The target is a bacterial protein, or possibly one domain of it, described simply as a cytoplasmic protein. The site is a face of beta strands and their adjoining loops, with a mix of nonpolar, polar and charged side chains.

Target sequence: MKYISQIMLFLFILLFLSNKSNAQDAVKVDPEHYKVEFENDQVRVLRITYGPGEKSVMHSHSEGVVVELTDGTTKMTFPDGTSKEMSSKAGDVGWAPAGKHQPENLSDKPFEVIQIELKTKKEN

The starting design is a 65-residue minibinder: EIEYFADKDFLFYYKDNMFFIYNSKKKKYFFLKLNDDGSKGEFEKYSSEDDLSGEEKEFVKEVLK

This is the structural model for those sequences.
Amino acid sequence: MKYISQIMLFLFILLFLSNKSNAQDAVKVDPEHYKVEFENDQVRVLRITYGPGEKSVMHSHSEGVVVELTDGTTKMTFPDGTSKEMSSKAGDVGWAPAGKHQPENLSDKPFEVIQIELKTKKEN
Amino acid sequence: EIEYFADKDFLFYYKDNMFFIYNSKKKKYFFLKLNDDGSKGEFEKYSSEDDLSGEEKEFVKEVLK
């Protein structure tokens, strides 16, 4: 089983990128599409809405749960310039690792997601 | 501080380091337990209330009253 080794390497890379890009928070850089629904010292819950064909700028999220509220197709562009088309169905719930991306709603319908971002408690 | 909100077929509830997500249309239960440091604990998905632990079942009864 190689999942543990791949996860550790992936998390290491994300931590390295996160240190260089902490000013890229989704709510800060794209408040039109990313609104805070609820926040405490452990989680931040975002309501994410895109109109038809709308796209964001490159931004980051901490790890968490993604709840797809709509059917749709999105294009995710990553920091290395590669892109991936992704489909979603309303009702899908899954775990999302921390990362950076630039989403684009490829559908002619609104796209809506609830994302629960985990906050890691800081230690001095 | 929001402990509960609803949207479409979903209910979202947070209490005691436990995030509970309920899909009322498909009757699916999702639990995200957080460690004290805020890191991910367990993330569990259930398709039936009968599959819940006693602790989870009691939590669901309290939340969905």
């Amino acid at each position: 089983m190689k999942y543990i080794s791949q996860i550790m390497l992936f998390l290491f890379i994300l931590l390295f990128l996160s240190n260089k890009s902490n000013a890229q928070d989704a709510v800060k850089v794209d408040p039109e599409h990313y609104k805070v629904e609820f926040e405490n010292d452990q989680v931040r819950v975002l309501r994410i809405t895109y109109g038809p064909g709308e796209k964001s700028v490159m931004h980051s999220h901490s790890e968490g749960v993604v709840v797809e509220l709509t059917d749709g197709t999105t294009k995710m562009t990553f920091p290395d310039g590669t892109s991936k088309e992704m489909s979603s169905k309303a009702g899908d719930v899954g775990w999302a690792p921390a990362g950076k991306h630039q989403p684009e709603n490829l559908s002619d319908k609104p796209f809506e997601v609830i994302q629960i971002e985990l906050k890691t408690k800081k230690e001095n | 501080e929001i402990e509960y909100f609803a949207d479409k077929d979903f209910l979202f509830y947070y209490k005691d380091n436990m995030f509970f997500i309920y899909n009322s249309k498909k009757k699916k239960y999702f639990f995200l337990k957080l460690n004290d440091d805020g890191s991910k604990g367990e993330f569990e998905k259930y398709s039936s209330e009968d599959d819940l632990s006693g602790e989870e079942k009691e939590f669901v009864k309290e939340v969905l009253k």

All structures and binding outcomes here come from prediction, and none has been measured. Each trial mutates the running best and is compared with it. Residues belong to the binder unless marked as the target's.

## Trial 1: Phe19Arg and Asp36Gln

Binding-wise, the Phe19Arg/Asp36Gln variant is predicted to be severely impaired. Phe19, on strand 3, rests against target Val43, Val45 and Ile116, while loop residue Asp36 only grazes target Lys121. The variant cannot be placed reliably on the target. Putting a charge among nonpolar side chains is the likelier problem, though neither mutation is tested alone.

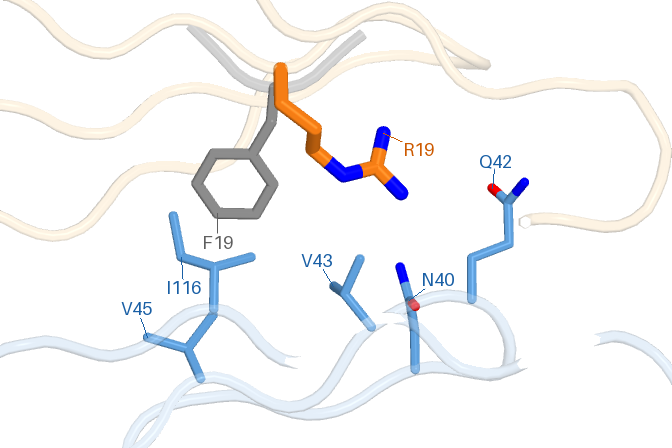
Phe19Arg overlaid on the earlier pose near target Asn40, Gln42, Val43, Val45 and Ile116, with the old side chain gray, the new one orange and target residues blue. Only one of the repeated predictions is pictured each time, with dashes for its possible hydrogen bonds; the text follows the consensus of the predictions, so the two can differ.

## Trial 2: Asp7Ala and Ser39Thr

Next to the running best, the Asp7Ala/Ser39Thr variant is predicted to bind far better. Asp7, on strand 1, forms a salt bridge with target Arg47 but sits near the like charge of target Glu112. Ala7 instead nestles against target Leu69 and Ile114, and the Ala6 backbone gains a hydrogen bond to target Arg47. Loop position 39 skims target Leu118 either way.

Less repulsion and better packing plausibly outweigh the lost salt bridge. Both mutations carry forward.

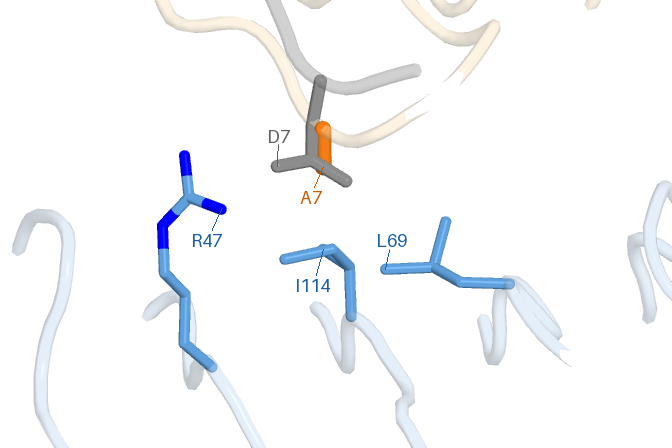
Asp7Ala with target Arg47, Leu69 and Ile114.

## Trial 3: Leu32Glu and Asp37Glu

With Leu32Glu and Asp37Glu, the modelled complex seems far more loosely bound. Leu32, on strand 4, lies against target Val65 and Trp95, whereas loop residue Asp37 hardly reaches target Lys119 and Lys121. No dependable pose emerges, probably because burying a carboxylate in place of leucine strips it of water without offering a partner.

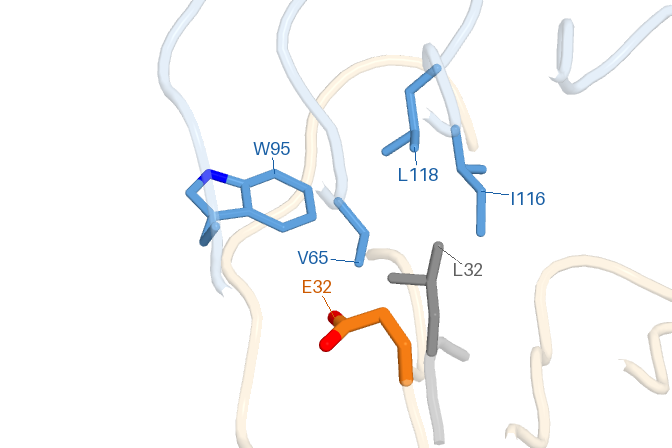
Leu32Glu overlaid on the earlier pose, with target Val65, Trp95, Ile116 and Leu118.

## Trial 4: Lys8Asp and Phe19Trp

The short version for Lys8Asp with Phe19Trp: worse predicted binding. Loop residue Lys8 touches target Leu69 and pairs with target Glu112; Asp8 gives up both and sets acid beside acid. Trp19 extends its reach to target Phe38 and Val43, but Tyr14 and Ile21 lose some packing. Repulsion, crowding or both could be responsible.

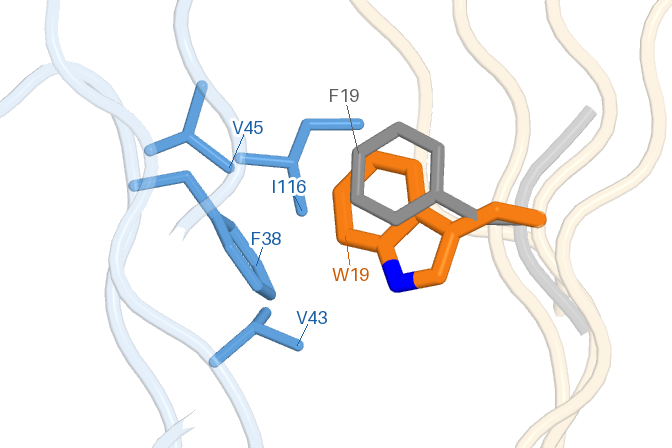
Phe19Trp with target Phe38, Val43, Val45 and Ile116.

## Trial 5: Glu3Ile and Ala7Leu

Binding-wise, the Glu3Ile/Ala7Leu variant is computed to be heavily impaired. On strand 1, Ile3 keeps target Phe38 and adds target Val43, while Leu7 trades target Leu69 for target Arg47. The binder shifts, losing the Ala6 hydrogen bond and Phe5's packing on target Glu37 and Ile114. Position 7 may have little room for a larger side chain.

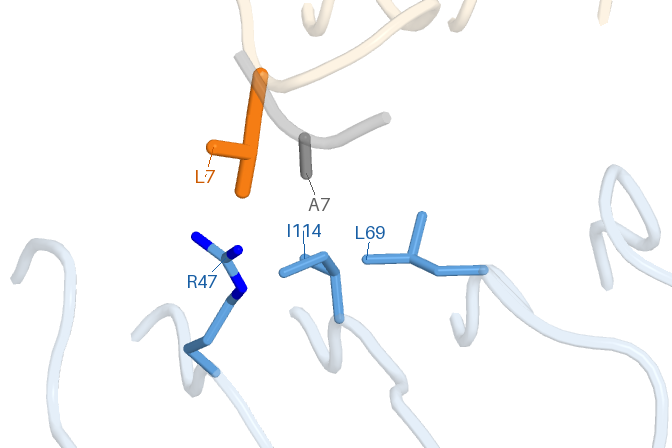
Ala7Leu with target Arg47, Leu69 and Ile114.

## Trial 6: Phe10Leu and Phe43Gly

Next to the running best, the Phe10Leu/Phe43Gly variant is expected to bind far worse. Phe10, on strand 2, covers target Val67, Leu69, Gly91 and Val93, and Phe43, on strand 5, covers target Val65, Val93, Gly94 and Trp95. Leu10 makes only glancing contact, Gly43 makes none that lasts, and the pose shifts. Flat rings probably suit these patches because glycine leaves the target backbone exposed.

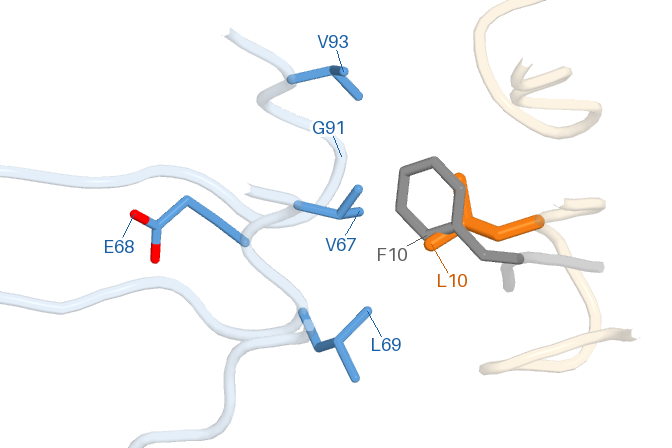
Phe10Leu with target Val67, Glu68, Leu69, Gly91 and Val93.

## Trial 7: Phe30Met and Leu32Lys

With Phe30Met and Leu32Lys, the predicted complex seems much more loosely bound. In the running best, these strand 4 positions cover target Val93, Val65 and Trp95; the variant has no trustworthy placement. Both charge signs at position 32 now accompany a large drop, suggesting it needs to stay nonpolar, although each comes with another mutation.

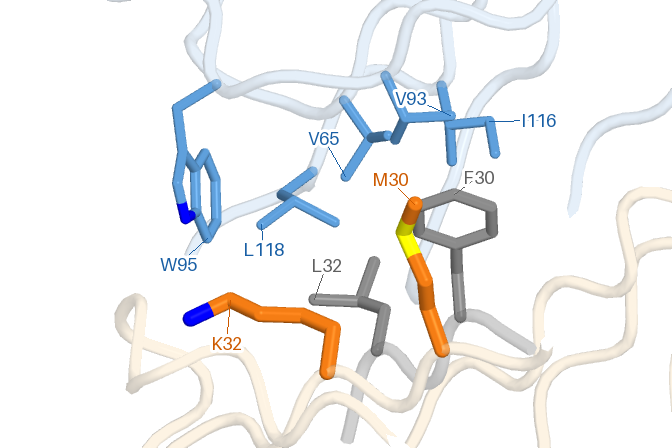
Leu32Lys and Phe30Met with target Val65, Val93, Trp95, Ile116 and Leu118.

## Trial 8: Phe5Met and Tyr14Phe

The short version for Phe5Met with Tyr14Phe: better predicted binding. Met5, on strand 1, keeps the ring's contacts with target Glu37, Val45 and Ile114. On strand 2, removing the Tyr14 hydroxyl ends a hydrogen bond to target Gln42. Phe14 stays on target Phe38 and moves from target Val43 to target Val45 and Ile116, which Phe19 vacates.

Target Gln42 now meets Phe19 and the Asp16 backbone, and Phe12 gains target Ile116. The less polar ring may settle better on this surface, but Met5 could contribute too. Both mutations carry forward.

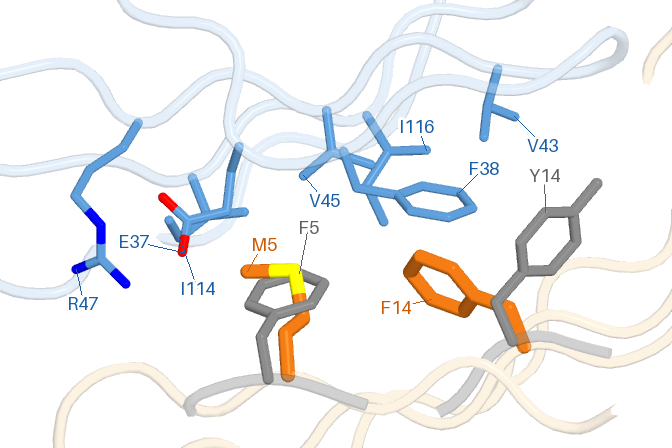
Phe5Met and Tyr14Phe with target Glu37, Phe38, Val43, Val45, Arg47, Ile114 and Ile116.

## Trial 9: Phe30Val and Gly38Lys

Binding-wise, the Phe30Val/Gly38Lys variant is predicted to be greatly impaired. Phe30 leans on target Val93, which Val30 scarcely reaches and Phe10 also loses. Loop residue Gly38 only brushes the target; Lys38 meets target Gln42, while Asn17 loses its hydrogen bond there. Uncovering the target valine and disturbing the loop are both plausible costs.

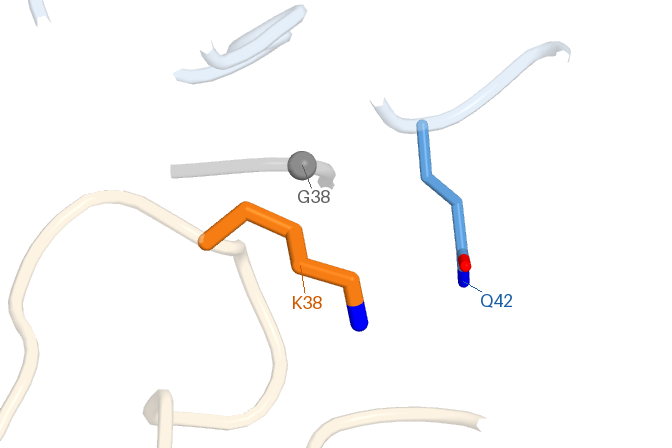
Gly38Lys with target Gln42.

## Trial 10: Tyr13Phe and Gly38Lys

Next to the running best, the Tyr13Phe/Gly38Lys variant is predicted to bind worse. Position 13, on strand 2, has no lasting target contact either way. Lys38 touches target Gln42 and Lys121, with a backbone hydrogen bond to the latter, but Lys40 leaves target Trp95. The drop is milder than in trial 9, suggesting that Phe30Val does harm of its own there.

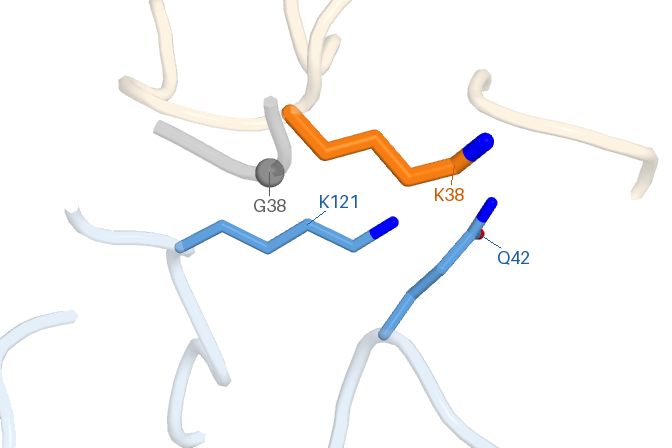
Gly38Lys with target Gln42 and Lys121.

## Trial 11: Glu3Lys and Asp16His

With Glu3Lys and Asp16His, the modelled complex seems about as tightly bound. Lys3 lies against target Phe38 as Glu3 does, presumably through the methylene groups both have. In the loop, His16 loses the backbone hydrogen bond to target Gln42, but the Asn17 backbone picks one up, perhaps compensating. The running best stays as it is.

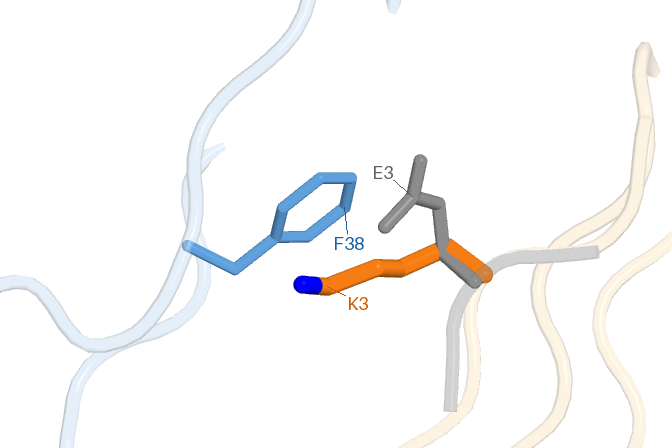
Glu3Lys with target Phe38.

## Trial 12: Phe30Val and Gly38Arg

The short version for Phe30Val with Gly38Arg: far worse expected binding. Arg38 reaches target Gln42 and hydrogen-bonds to the backbone of target Lys119. Val30 again falls short of packing on target Val93, and Phe10 loses target Val67 and Val93. New loop contacts apparently cannot repay lost packing on the strands.

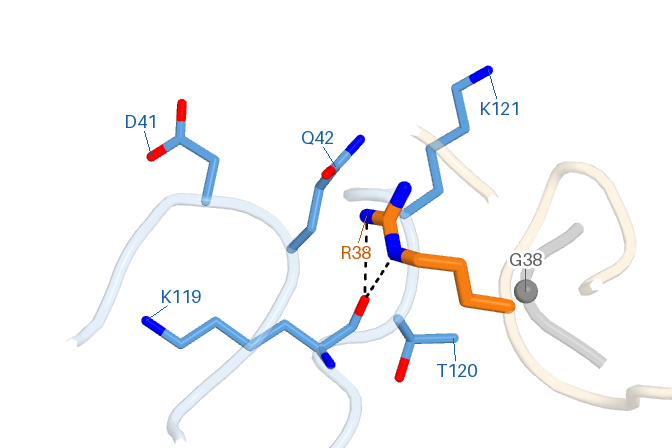
Gly38Arg, with the old binder overlaid on the new pose, near target Asp41, Gln42, Lys119, Thr120 and Lys121.

## Trial 13: Phe10Tyr and Ile21Thr

Binding-wise, the Phe10Tyr/Ile21Thr variant is computed to be severely impaired. Tyr10 gains a hydrogen bond to the backbone of target Gly91 but loses target Val93. On strand 3, Ile21 spans target Val65 and Ile116, whereas Thr21 holds no stable contact. Both mutations add hydroxyls to a nonpolar region, which probably costs more than the hydrogen bond returns.

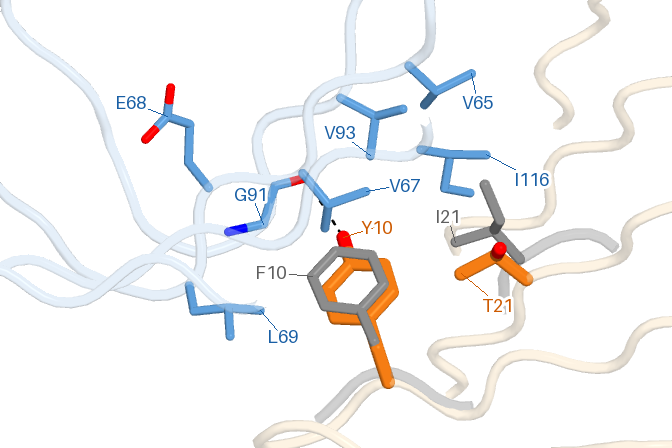
Phe10Tyr and Ile21Thr with target Val65, Val67, Glu68, Leu69, Gly91, Val93 and Ile116.

## Trial 14: Leu34Trp and Asp37Trp

Next to the running best, the Leu34Trp/Asp37Trp variant is predicted to bind much worse. Leu34, on strand 4, fits against target Gln42 and Leu118. Trp34 exchanges the latter for target Val43, and Phe14 comes off target Val45 and Ile116. Trp37, like the aspartate, merely grazes target Lys121. Bulk at position 34 may displace neighbouring side chains.

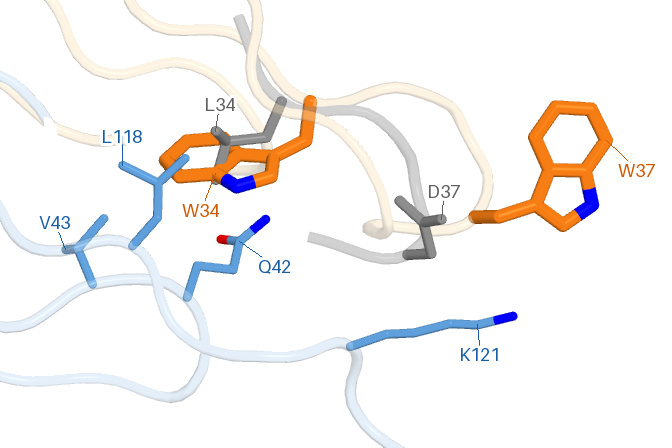
Leu34Trp and Asp37Trp with target Gln42, Val43, Leu118 and Lys121.

## Trial 15: Asn17Tyr and Phe43Val

With Asn17Tyr and Phe43Val, the computed complex seems far more loosely bound. Tyr17 loses the loop asparagine's hydrogen bond to target Gln42. Valine at binder position 43 keeps target Val65 but no longer covers target Gly94 and Trp95. Either loss could matter, and being nonpolar may not be enough at position 43.

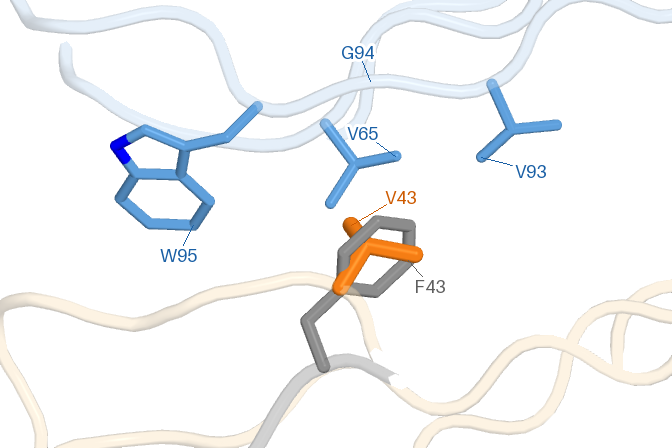
Phe43Val with target Val65, Val93, Gly94 and Trp95.

## Trial 16: Lys26Phe and Phe43Trp

The short version for Lys26Phe with Phe43Trp: much worse predicted binding. Loop residue Lys26 only skims target Ala90, while Phe26 lies on target Leu69, Ala90 and Gly91 in a different binder pose. Trp43 has no persistent target contact. The indole may not fit where phenylalanine does, or Phe26 may draw the binder away.

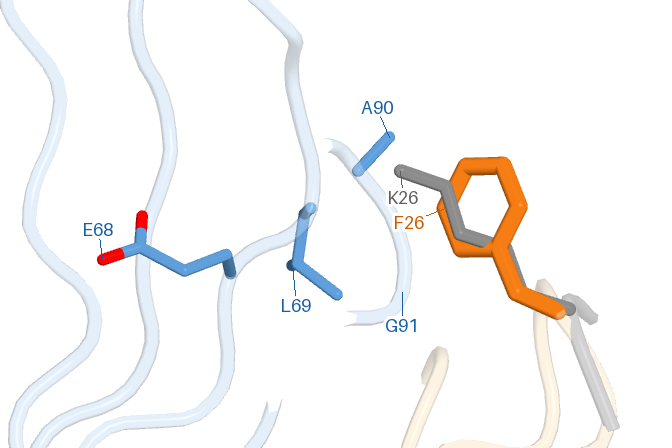
Lys26Phe, with the old binder overlaid on the new pose, near target Glu68, Leu69, Ala90 and Gly91.

## Trial 17: Asn17His and Asp37Ser

Binding-wise, the Asn17His/Asp37Ser variant is predicted to be impaired. His17 fails to keep the hydrogen bond to target Gln42, and Asp16 and Phe19 lose their hold on that residue too. Position 37 remains marginal beside target Lys121. Together with trial 15, this suggests that asparagine's compact amide suits the spot better than a ring.

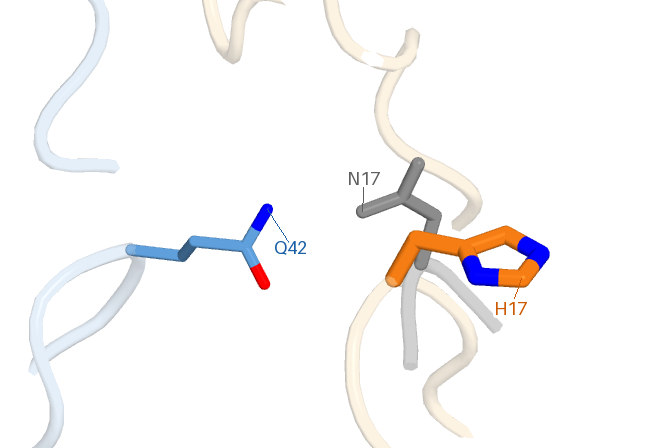
Asn17His with target Gln42.

## Trial 18: Met5Ile and Lys40Met

Next to the running best, the Met5Ile/Lys40Met variant is expected to bind far worse. Ile5 keeps target Glu37 and Val45 but loses target Ile114, perhaps because it is shorter than methionine. In the loop, Met40 retains target Trp95 and adds target Leu118. Meanwhile Phe12 leaves target Ile116, and Asp16 and Asn17 lose their hydrogen bonds to target Gln42. Either mutation could cause this wider loosening.

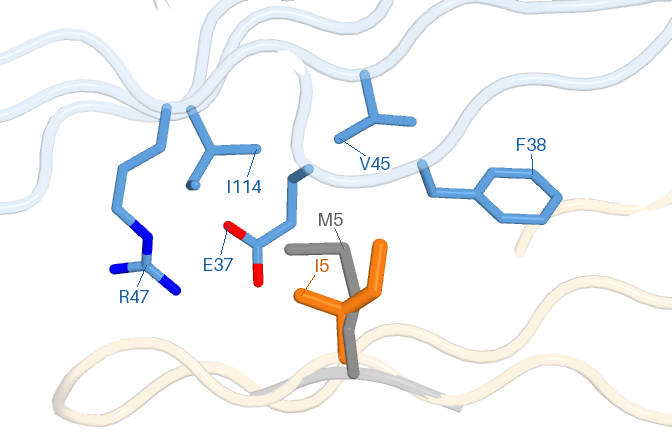
Met5Ile with target Glu37, Phe38, Val45, Arg47 and Ile114.

## What the target wants

The overall best is the trial 8 design, carrying Phe5Met, Asp7Ala, Tyr14Phe and Ser39Thr. It is predicted to bind far better than the start, with a confidently modelled interface.

Final sequence: EIEYMAAKDFLFYFKDNMFFIYNSKKKKYFFLKLNDDGTKGEFEKYSSEDDLSGEEKEFVKEVLK

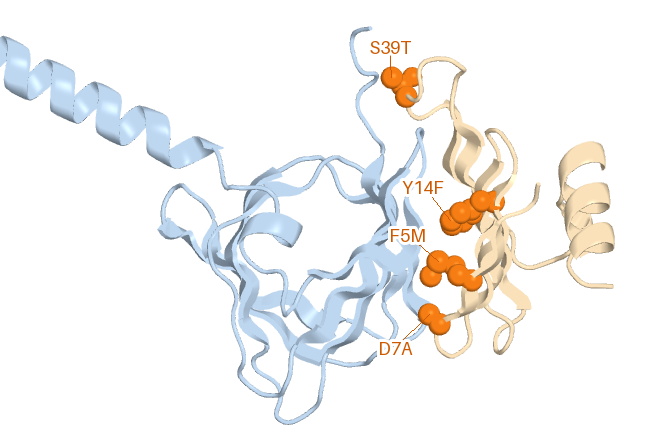
The final complex, with the target pale blue, the binder pale orange and side chains that differ from the start as orange spheres.

Because the mutations come in pairs, preferences at single positions are inferences. The predictions favor a continuous, closely fitted nonpolar face. Phe10 and Phe30 cover target Val93; Phe12, Phe14 and Ile21 gather around target Ile116; Leu32 and Phe43 cover target Val65 and Trp95. Phe19 and Leu34 extend this face to target Val43 and Leu118.

Around the edge, they favor a long nonpolar side chain at position 5, a small uncharged one at 7, lysine at 8 opposite target Glu112, asparagine at 17 for target Gln42, and glycine at 38. Positions 3 and 16 appear more tolerant.

They disfavor charges at 19 and 32, acids near target Glu112, smaller or more polar residues at 10, 21, 30 and 43, and extra bulk at 7, 19, 34 and 43. New loop contacts are not expected to make up for lost packing across the target's strands.